# Side-chain swaps at a nanobody interface with a dTTP/UTP pyrophosphatase

A helix-borne glutamate, set beside a patch of isoleucines and a short strand, distinguished the site examined on the dTTP/UTP pyrophosphatase from Lentisphaerota. The binder was a nanobody (VHH). All structures and effects on binding described here were computed, and none was measured.

Target sequence: MIILASTSPRRIEIFNRLGLSFKVVPHLFDESSIAGIAPYYLPVVLAREKAKSIAGQNRGCTVIGFDTIVIHNNKILGKPKDIYEAKAFLTQLSGEYHDVVSGTSIISYENKIDCSFFDISKVKFKTLSSETISEYMKKVNTLDKAGAYAIQEYGEMIIERTEGSIDNIIGIPTEKLIKHLKAYKITS

Starting nanobody: QVKLEESGGGSVQAGGSLRLSCAASGHTGDYPIMGWFRQVPGKEREGVARINTYSGRTWYADSVRDRFTISQDNAKNTVYLQMNSLKLEDTAIYYCTLSRNFNPKSEEGYDVWGQGTQVTVSS

Predicted complex (target, then binder):
């Protein structure tokens, strides 16, 4: 049995599209307890802590944790605190590339698996006018999204192009995930 | 390496319908945009329709709007072009394409091209 240690609707949708048989169990890890981790390593650390937080109570299952961050100029752009920070993030990303890093952790006590990996995708925003940013913010709830955006929600308004996996930008490095699950014989 | 295979082309009388298919194989998860272009011999390729395979949003050239419908089957990595009410001027080679650009304006904005499938409309 696979457990998805995430309540993200986007990640659930990807698992369904991959044809995985799974159940959702919210993770129990307090993300605010982590400090001092270099930005590009943080998603793997958080993904692993999330999976660990419920793996002990689910020892017969394969628990999979995820974390996704936006990095621009070596700084993490988390969920904006308010609409003013959301606008500032979108303005900062305007016309430039930034990285999206998703970390994955697979833990199975029964199969003696403790494996983590990540993937990096690049996103280039169009040059955005103040009017475009305001219109985007009316259409998209920016406060619950890292970097104040989601590629699946009106992405054509703000994104010029991407490099690397789109699923990784959404929140799961699916090709790497499937390769690992097959290698561990968790899926056929 | 990504490959595109078009199918469903052929001959049809004006007013008729055809459905084109484009099956993508290989590492396709890098390309949010799939689309269709067409080329009349001696003319430049022109965009016909495109779809963002993750959002489902579509775009159509004015000349085909309300007659053509682009759709997708993500389970099969396949995009379809349903062509209704076909006209003589729709006769062309139709090409399937992929792009990393979310709003490709011209053929230069597309990264991968299929070999094309012929559509011929007769009166």
């Amino acid at each position: 049995m696979i457990i998805l240690a995430s309540t993200s609707p986007r990640r659930i949708e990807i698992f369904n599209r991959l044809g995985l048989s799974f159940k959702v169990v919210p993770h129990l890890f307090d993300e605010s307890s982590i400090a001092g981790i270099a930005p590009y390593y943080l998603p793997v650390v958080l993904a692993r802590e999330k999976a660990k937080s419920i793996a002990g109570q689910n020892r017969g299952c394969t628990v999979i944790g995820f974390d996704t961050i936006v990095i621009h100029n070596n700084k993490i752009l988390g969920k904006p605190k308010d609409i003013y920070e959301a606008k500032a993030f979108l303005t900062q990303l305007s016309g430039e590339y930034h990285d999206v890093v998703s970390g994955t952790s697979i833990i199975s006590y029964e199969n003696k698996i403790d494996c983590s990996f990540f993937d990096i995708s690049k996103v280039k925003f169009k040059t955005l006018s103040s009017e475009t940013i305001s219109e985007y913010m009316k259409k998209v709830n920016t406060l619950d999204k890292a970097g104040a955006y989601a590629i699946q929600e009106y992405g054509e308004m703000i994104i010029e192009r991407t490099e690397g996996s789109i699923d990784n930008i959404i929140g799961i490095p699916t090709e790497k995930l499937i390769k690992h699950l097959k290698a561990y014989k968790i899926t056929s | 390496q990504v490959k595109l295979e078009e199918s469903g082309g052929g001959s049809v009388q004006a007013g008729g319908s055809l459905r084109l298919s484009c099956a993508a194989s290989g590492h396709t998860g890098d390309y949010p945009i799939m689309g269709w272009f067409r080329q009349v011999p001696g003319k430049e390729r022109e965009g016909v329709a495109r779809i963002n395979t993750y959002s489902g949003r579509t775009w159509y050239a004015d000349s085909v709007r309300d007659r053509f419908t682009i759709s997708q089957d993500n389970a099969k990595n396949t995009v379809y072009l349903q062509m209704n009410s076909l006209k003589l001027e729709d006769t062309a080679i139709y090409y399937c394409t992929l792009s990393r650009n979310f709003n490709p304006k011209s053929e230069e904005g597309y990264d991968v091209w299929g070999q094309g499938t012929q559509v011929t409309v007769s009166s």

Residues were numbered sequentially along each chain, without an antibody numbering scheme. Every swap was made in the nanobody, and each variant was compared with the template, the best design at that point.

## The Glu156 helix and the neighboring strand

The first variant paired p.Ser55Ala in CDR2 with p.Asn103Trp in CDR3, and it ranked worse. Ala55 lacked the hydroxyl with which Ser55 had hydrogen-bonded to target Glu156, while Trp103 only grazed the target despite its size. Binder Tyr54 gained a hydrogen bond to target Asp167, but binder Arg100 and Phe102 stopped packing against target Thr162. Either swap could have been responsible.

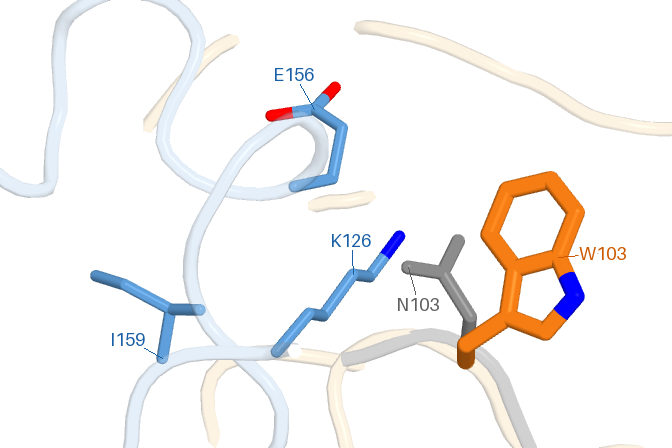
The p.Asn103Trp swap near target Lys126, Glu156 and Ile159, with the old side chain gray, the new one orange and target residues blue. Throughout, dashed lines are the polar contacts of just the one model drawn; the discussion ignores those that don't recur across predictions.

The CDR3 swap p.Phe102Leu was predicted to improve binding and entered the template. Leucine kept the ring's contacts with target Ile151, Gly155, Glu156 and Ile159, along with the backbone hydrogen bond to Glu160, but no longer lay against Glu160 or Thr162. The smaller, branched side chain may have fitted this largely nonpolar hollow more comfortably.

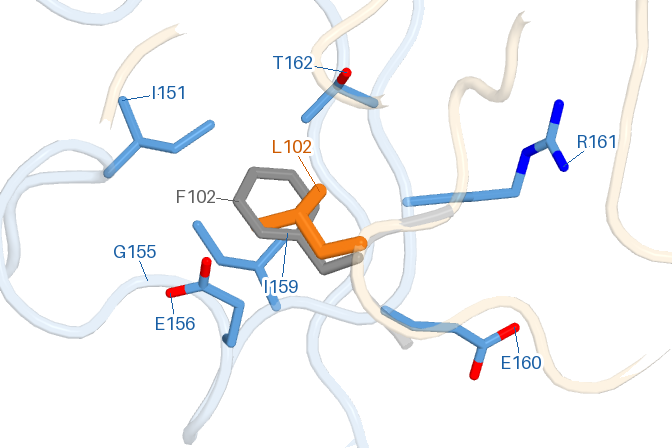
The p.Phe102Leu swap among target Ile151, Gly155, Glu156, Ile159 and Thr162.

Next door, p.Asn101Ile left predicted affinity about the same, and the template was retained. Isoleucine rested against target Arg161, which asparagine had only brushed, but the salt bridge from binder Asp111 to that arginine disappeared. Gain and loss may have canceled.

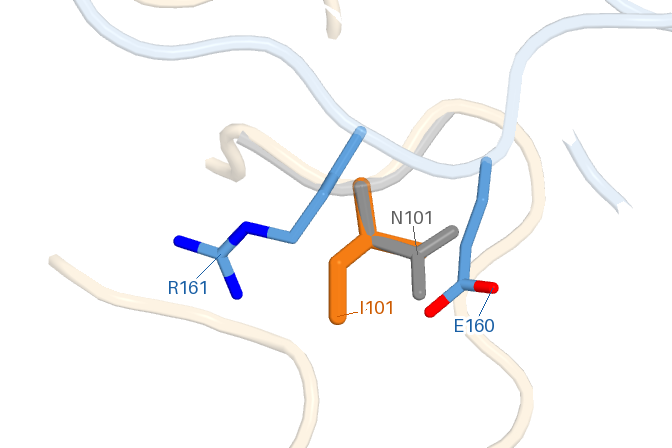
The p.Asn101Ile swap beside target Glu160 and Arg161.

## The surface around Ile166

Predicted affinity increased with p.Asp30Asn in CDR1 and p.Tyr54Thr in CDR2, and both were carried forward. Asn30 preserved the contact with target Gly164 and the hydrogen bond to the Ser165 backbone, while removing a negative charge near Glu175. Thr54 touched target Gln152, whereas tyrosine had lain against Ile166 and Ile170. Relief of repulsion was a plausible explanation, although neither swap was tested alone.

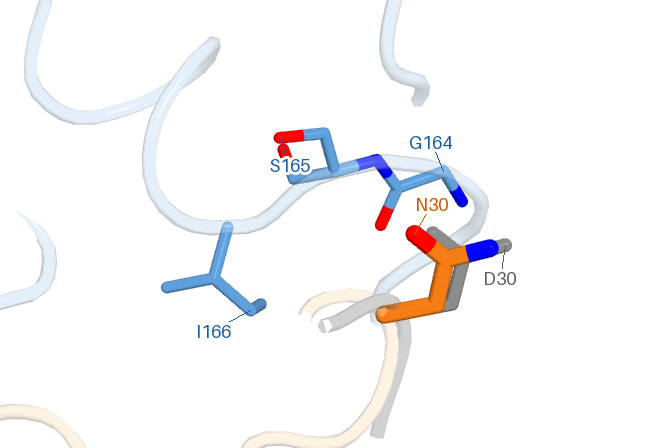
The p.Asp30Asn swap beside target Gly164, Ser165 and Ile166.

A variant combining p.Gly29Arg, p.Thr54Met and p.Arg100Tyr had lower predicted affinity and was set aside. Arg29 kept the backbone hydrogen bond to target Ile166 and formed a salt bridge with Asp167, but approached the positively charged Arg17. Met54 reached target Ile151 and Ile166. Tyr100 removed a positive charge near target Arg161 and lay along the strand from there to Glu163. These mostly reasonable contacts did not explain the decline.

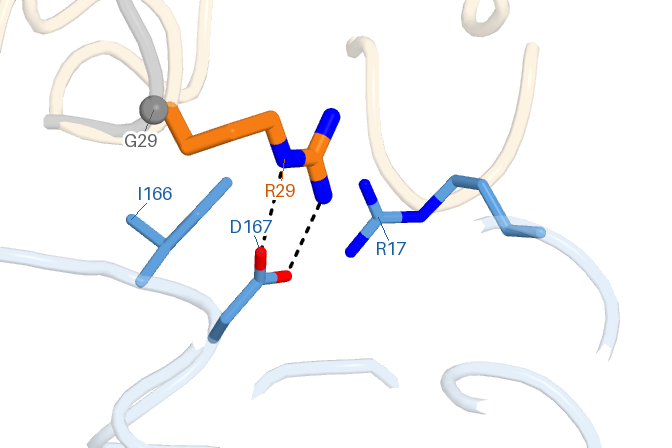
The p.Gly29Arg swap near target Arg17, Ile166 and Asp167.

Together, p.Thr54Tyr and p.Leu102Trp were predicted to impair binding. Tyr54 returned to target Ile166 and Ile170, and Trp102 spread from Ile151 and the helix across the strand, hydrogen-bonding to Thr162. Binder Ser55 also regained its bond to target Glu156. Broader contact thus brought no benefit, perhaps because one or both rings crowded the interface.

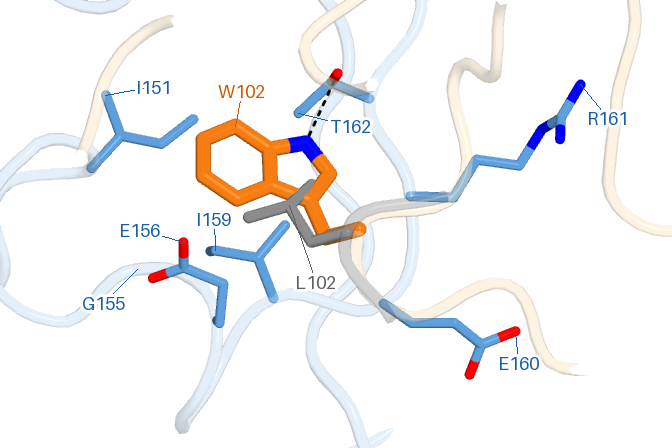
The p.Leu102Trp swap among target Ile151, Gly155, Glu156, Ile159, Arg161 and Thr162.

## Charged residues of the helix and strand

With p.Asn52Arg alone in CDR2, predicted affinity decreased. Asn52 had hydrogen-bonded to target Glu156, whereas arginine merely leaned against it and formed no salt bridge. New contacts from binder Asn74 to target Arg17 and from binder Leu102 to target Arg161 did not compensate. A short, well-placed donor apparently mattered more here than an opposite charge.

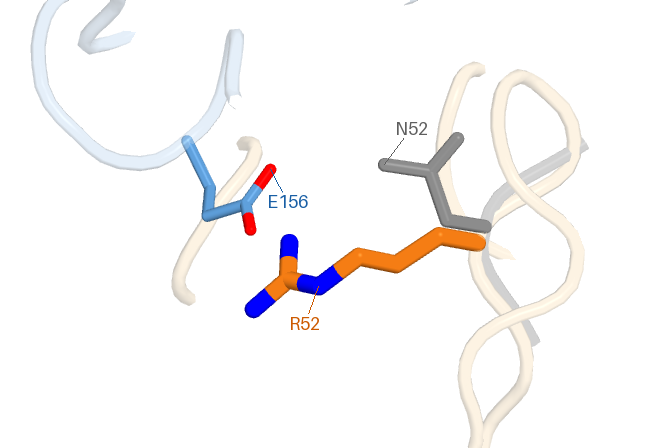
The p.Asn52Arg swap at target Glu156.

The conservative CDR3 swap p.Arg100Lys ranked about level with the template and was not adopted. Lysine kept the backbone hydrogen bond to target Thr162, avoided Arg161 and formed a salt bridge with Glu163, but gave up arginine's packing against Thr162 and Glu163. Better charge pairing may have been offset by looser contact.

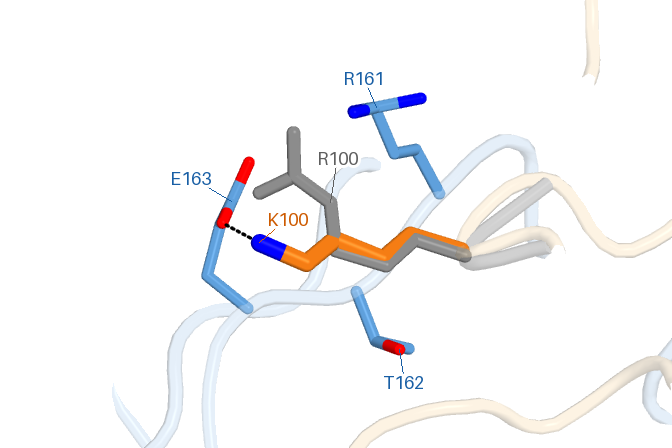
The p.Arg100Lys swap beside target Arg161, Thr162 and Glu163.

The pair p.Arg100Tyr and p.Asn101Arg ranked far worse. In the template, Arg100 had bound the backbone of target Thr162, and Asn101 had lain just within reach of Glu160 and Arg161. The variant could not be placed reliably on the target, so its contacts were unknown. Repulsion between binder Arg101 and target Arg161 was one possibility, though Tyr100 had now appeared in two poorer variants.

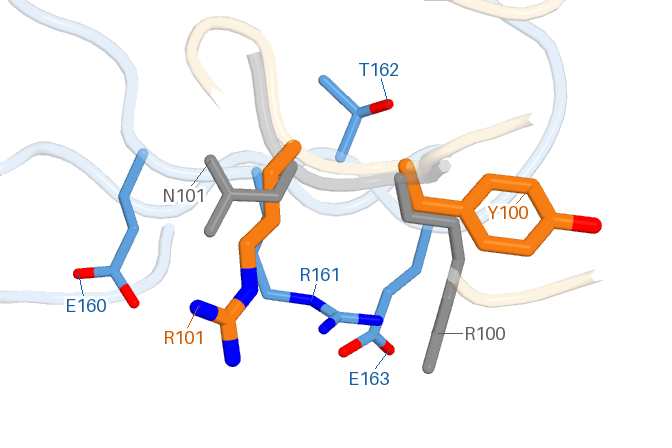
The p.Arg100Tyr and p.Asn101Arg swaps near target Glu160, Arg161, Thr162 and Glu163.

## The Gly164 loop and the hollow beside Ile159

Three CDR1 swaps, p.Gly29Lys, p.Asn30Glu and p.Tyr31Leu, sharply lowered predicted affinity. The original residues had supplied a backbone bond to target Ile166, contacts with Gly164 and Ser165, and a faint touch on Ile166, respectively. No dependable binding geometry emerged for the variant. Glu30 may have restored the repulsion with target Glu175, but its effect was not isolated.

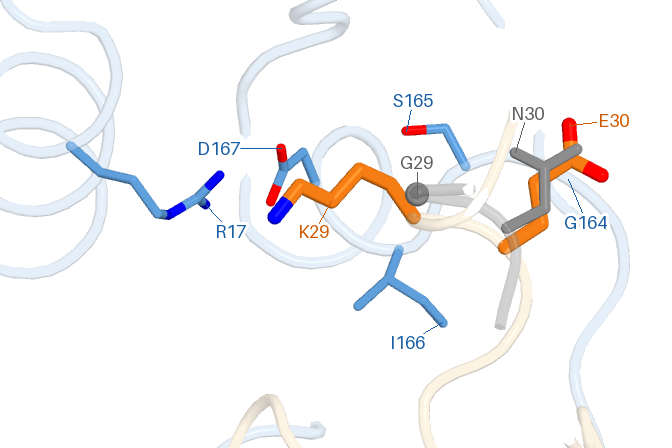
The p.Asn30Glu and p.Gly29Lys swaps near target Arg17, Gly164, Ser165, Ile166 and Asp167.

The combination of p.Asn30Gln, p.Ser55Arg and p.Leu102Tyr was predicted to impair binding severely, and its placement was also uncertain. It enlarged a side chain in every CDR: Asn30 had bonded to the target Ser165 backbone, Ser55 had skimmed Gln152 and Glu156, and Leu102 had sat against Gly155, Glu156 and Ile159. The added bulk may have been hard to accommodate.

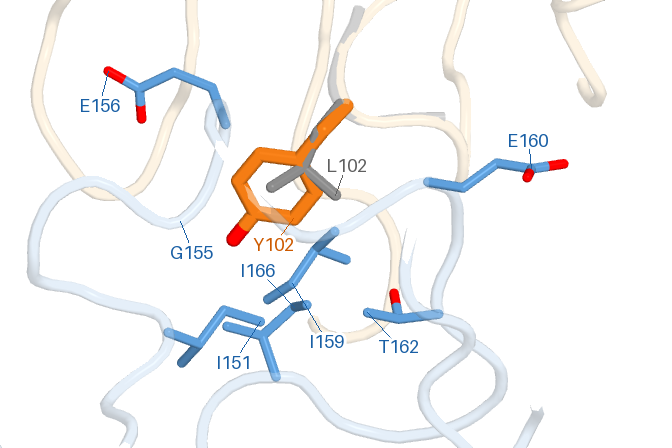
The p.Leu102Tyr swap near target Ile151, Gly155, Glu156, Ile159 and Thr162.

A variant carrying p.Tyr31Phe, p.Ser55Leu and p.Leu102Pro ranked far worse and yielded no trustworthy complex. Tyr31 and Ser55 had been peripheral, but Leu102 had made a backbone hydrogen bond with target Glu160. Proline has no amide hydrogen to donate and restricts loop shape, which made it a likely but unproven cause.

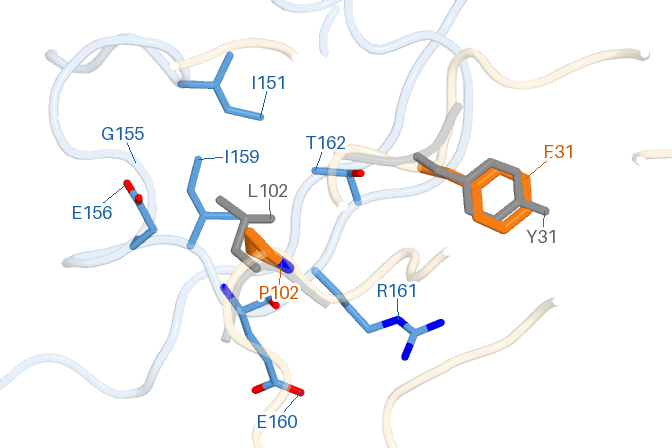
The p.Leu102Pro and p.Tyr31Phe swaps, with the variant laid onto the earlier design's pose, and target Ile151, Gly155, Glu156, Ile159 and Glu160.

When p.Leu102Tyr was made by itself, predicted affinity was much lower. Tyrosine kept leucine's contacts and backbone bond and added target Ile151, while binder Ser55, Arg57 and Arg100 gained contacts with target Glu156, Tyr154 and Arg161, respectively. The contacts alone therefore did not account for the loss. A bulky ring with a hydroxyl lacking a partner may have suited the hollow poorly, consistent with leucine's earlier advantage over phenylalanine.

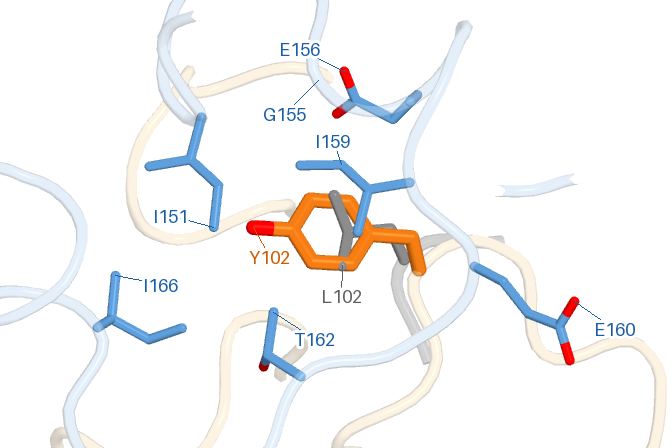
The p.Leu102Tyr swap among target Ile151, Gly155, Glu156, Ile159 and Ile166.

## The Glu175 and Asp167 margin

Predicted affinity was higher with p.His27Lys, p.Asn30His and p.Thr54Leu, and this variant became the template. Lys27 largely withdrew from target Glu175, to which His27 had hydrogen-bonded. His30 took over that bond and lay against Gly164 and Ser165, although Asn30's bond to the Ser165 backbone was lost. Leu54 traded target Gln152 for the nonpolar Ile151 and Ile166, a sensible chemical match. However, Met54 had reached the same pair in a poorer variant, and no single swap could be credited.

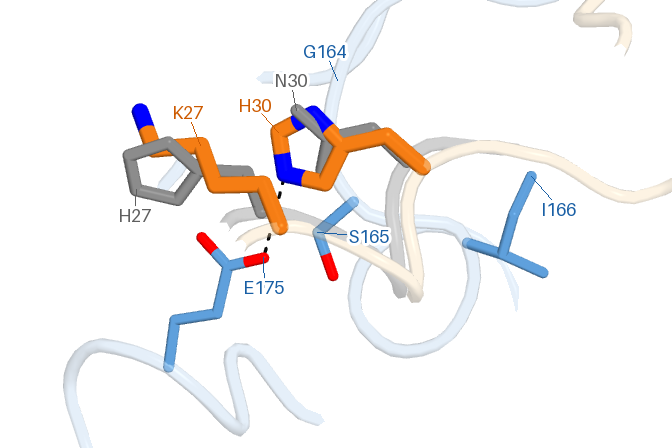
The p.Asn30His and p.His27Lys swaps near target Gly164, Ser165, Ile166 and Glu175.

On this template, p.Gly29Arg alone made no appreciable difference to predicted binding and was not kept. Like glycine, arginine made the backbone bond to target Ile166. Its side chain again paired with Asp167 while approaching Arg17, so attraction and repulsion may have balanced.

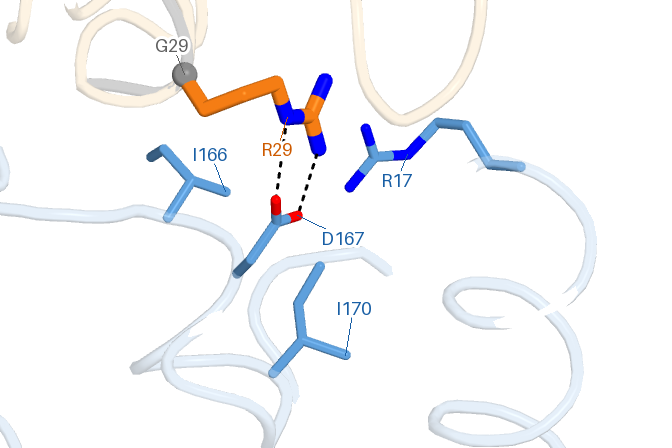
The p.Gly29Arg swap near target Arg17, Ile166, Asp167 and Ile170.

Predicted affinity was essentially unchanged by p.His30Tyr, and histidine stayed. Tyrosine still covered target Gly164 and Ser165 but lost all contact with Glu175, suggesting that the hydrogen bond to this glutamate was dispensable.

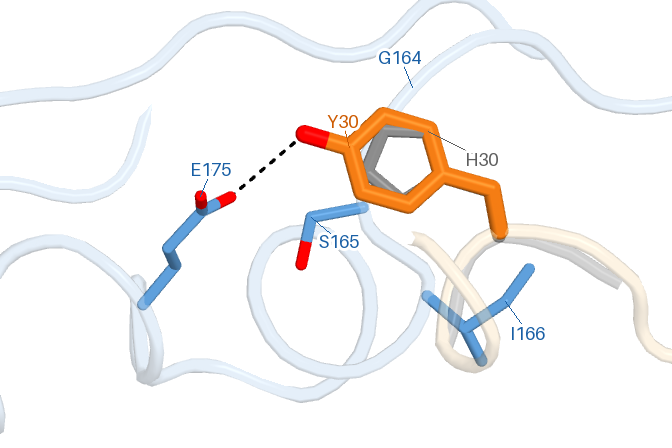
The p.His30Tyr swap beside target Gly164, Ser165, Ile166 and Glu175.

## The overall interface

The best design differed from the start by p.His27Lys, p.Asp30His, p.Tyr54Leu and p.Phe102Leu. It ranked far better than the starting nanobody, and its interface was predicted with confidence.

Final nanobody: QVKLEESGGGSVQAGGSLRLSCAASGKTGHYPIMGWFRQVPGKEREGVARINTLSGRTWYADSVRDRFTISQDNAKNTVYLQMNSLKLEDTAIYYCTLSRNLNPKSEEGYDVWGQGTQVTVSS

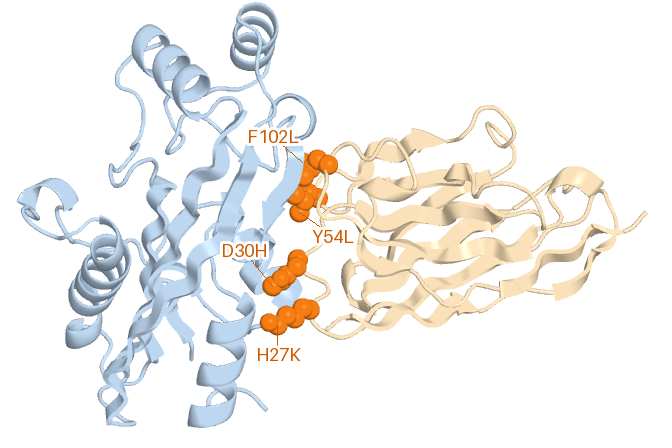
The whole final complex, with the target pale blue, the binder pale orange and side chains that differ from the start as orange spheres.

The predictions favored a binder anchored by backbone hydrogen bonds from positions 29, 100 and 102 to target Ile166, Thr162 and Glu160, respectively. The clearest side-chain preference was at binder position 102, where leucine outranked phenylalanine and tyrosine against target Gly155, Glu156 and Ile159. Target Glu156 was best served by a short donor at binder position 52, with further bonds from binder Arg57 and Asn103, and binder Asp111 paired with target Arg161.

On evidence from combined swaps, the predictions also favored a non-acidic residue at binder position 30, where histidine and tyrosine were comparable, and leucine at position 54, which joined binder Pro32 against target Ile166. Position 100 accepted arginine or lysine. The choices to avoid were aromatic rings at 102 and arginine at 52 and, less certainly, proline at 102, tyrosine at 100 and a negative charge near target Glu175. Extra contacts or a new salt bridge were not in themselves enough to raise predicted affinity.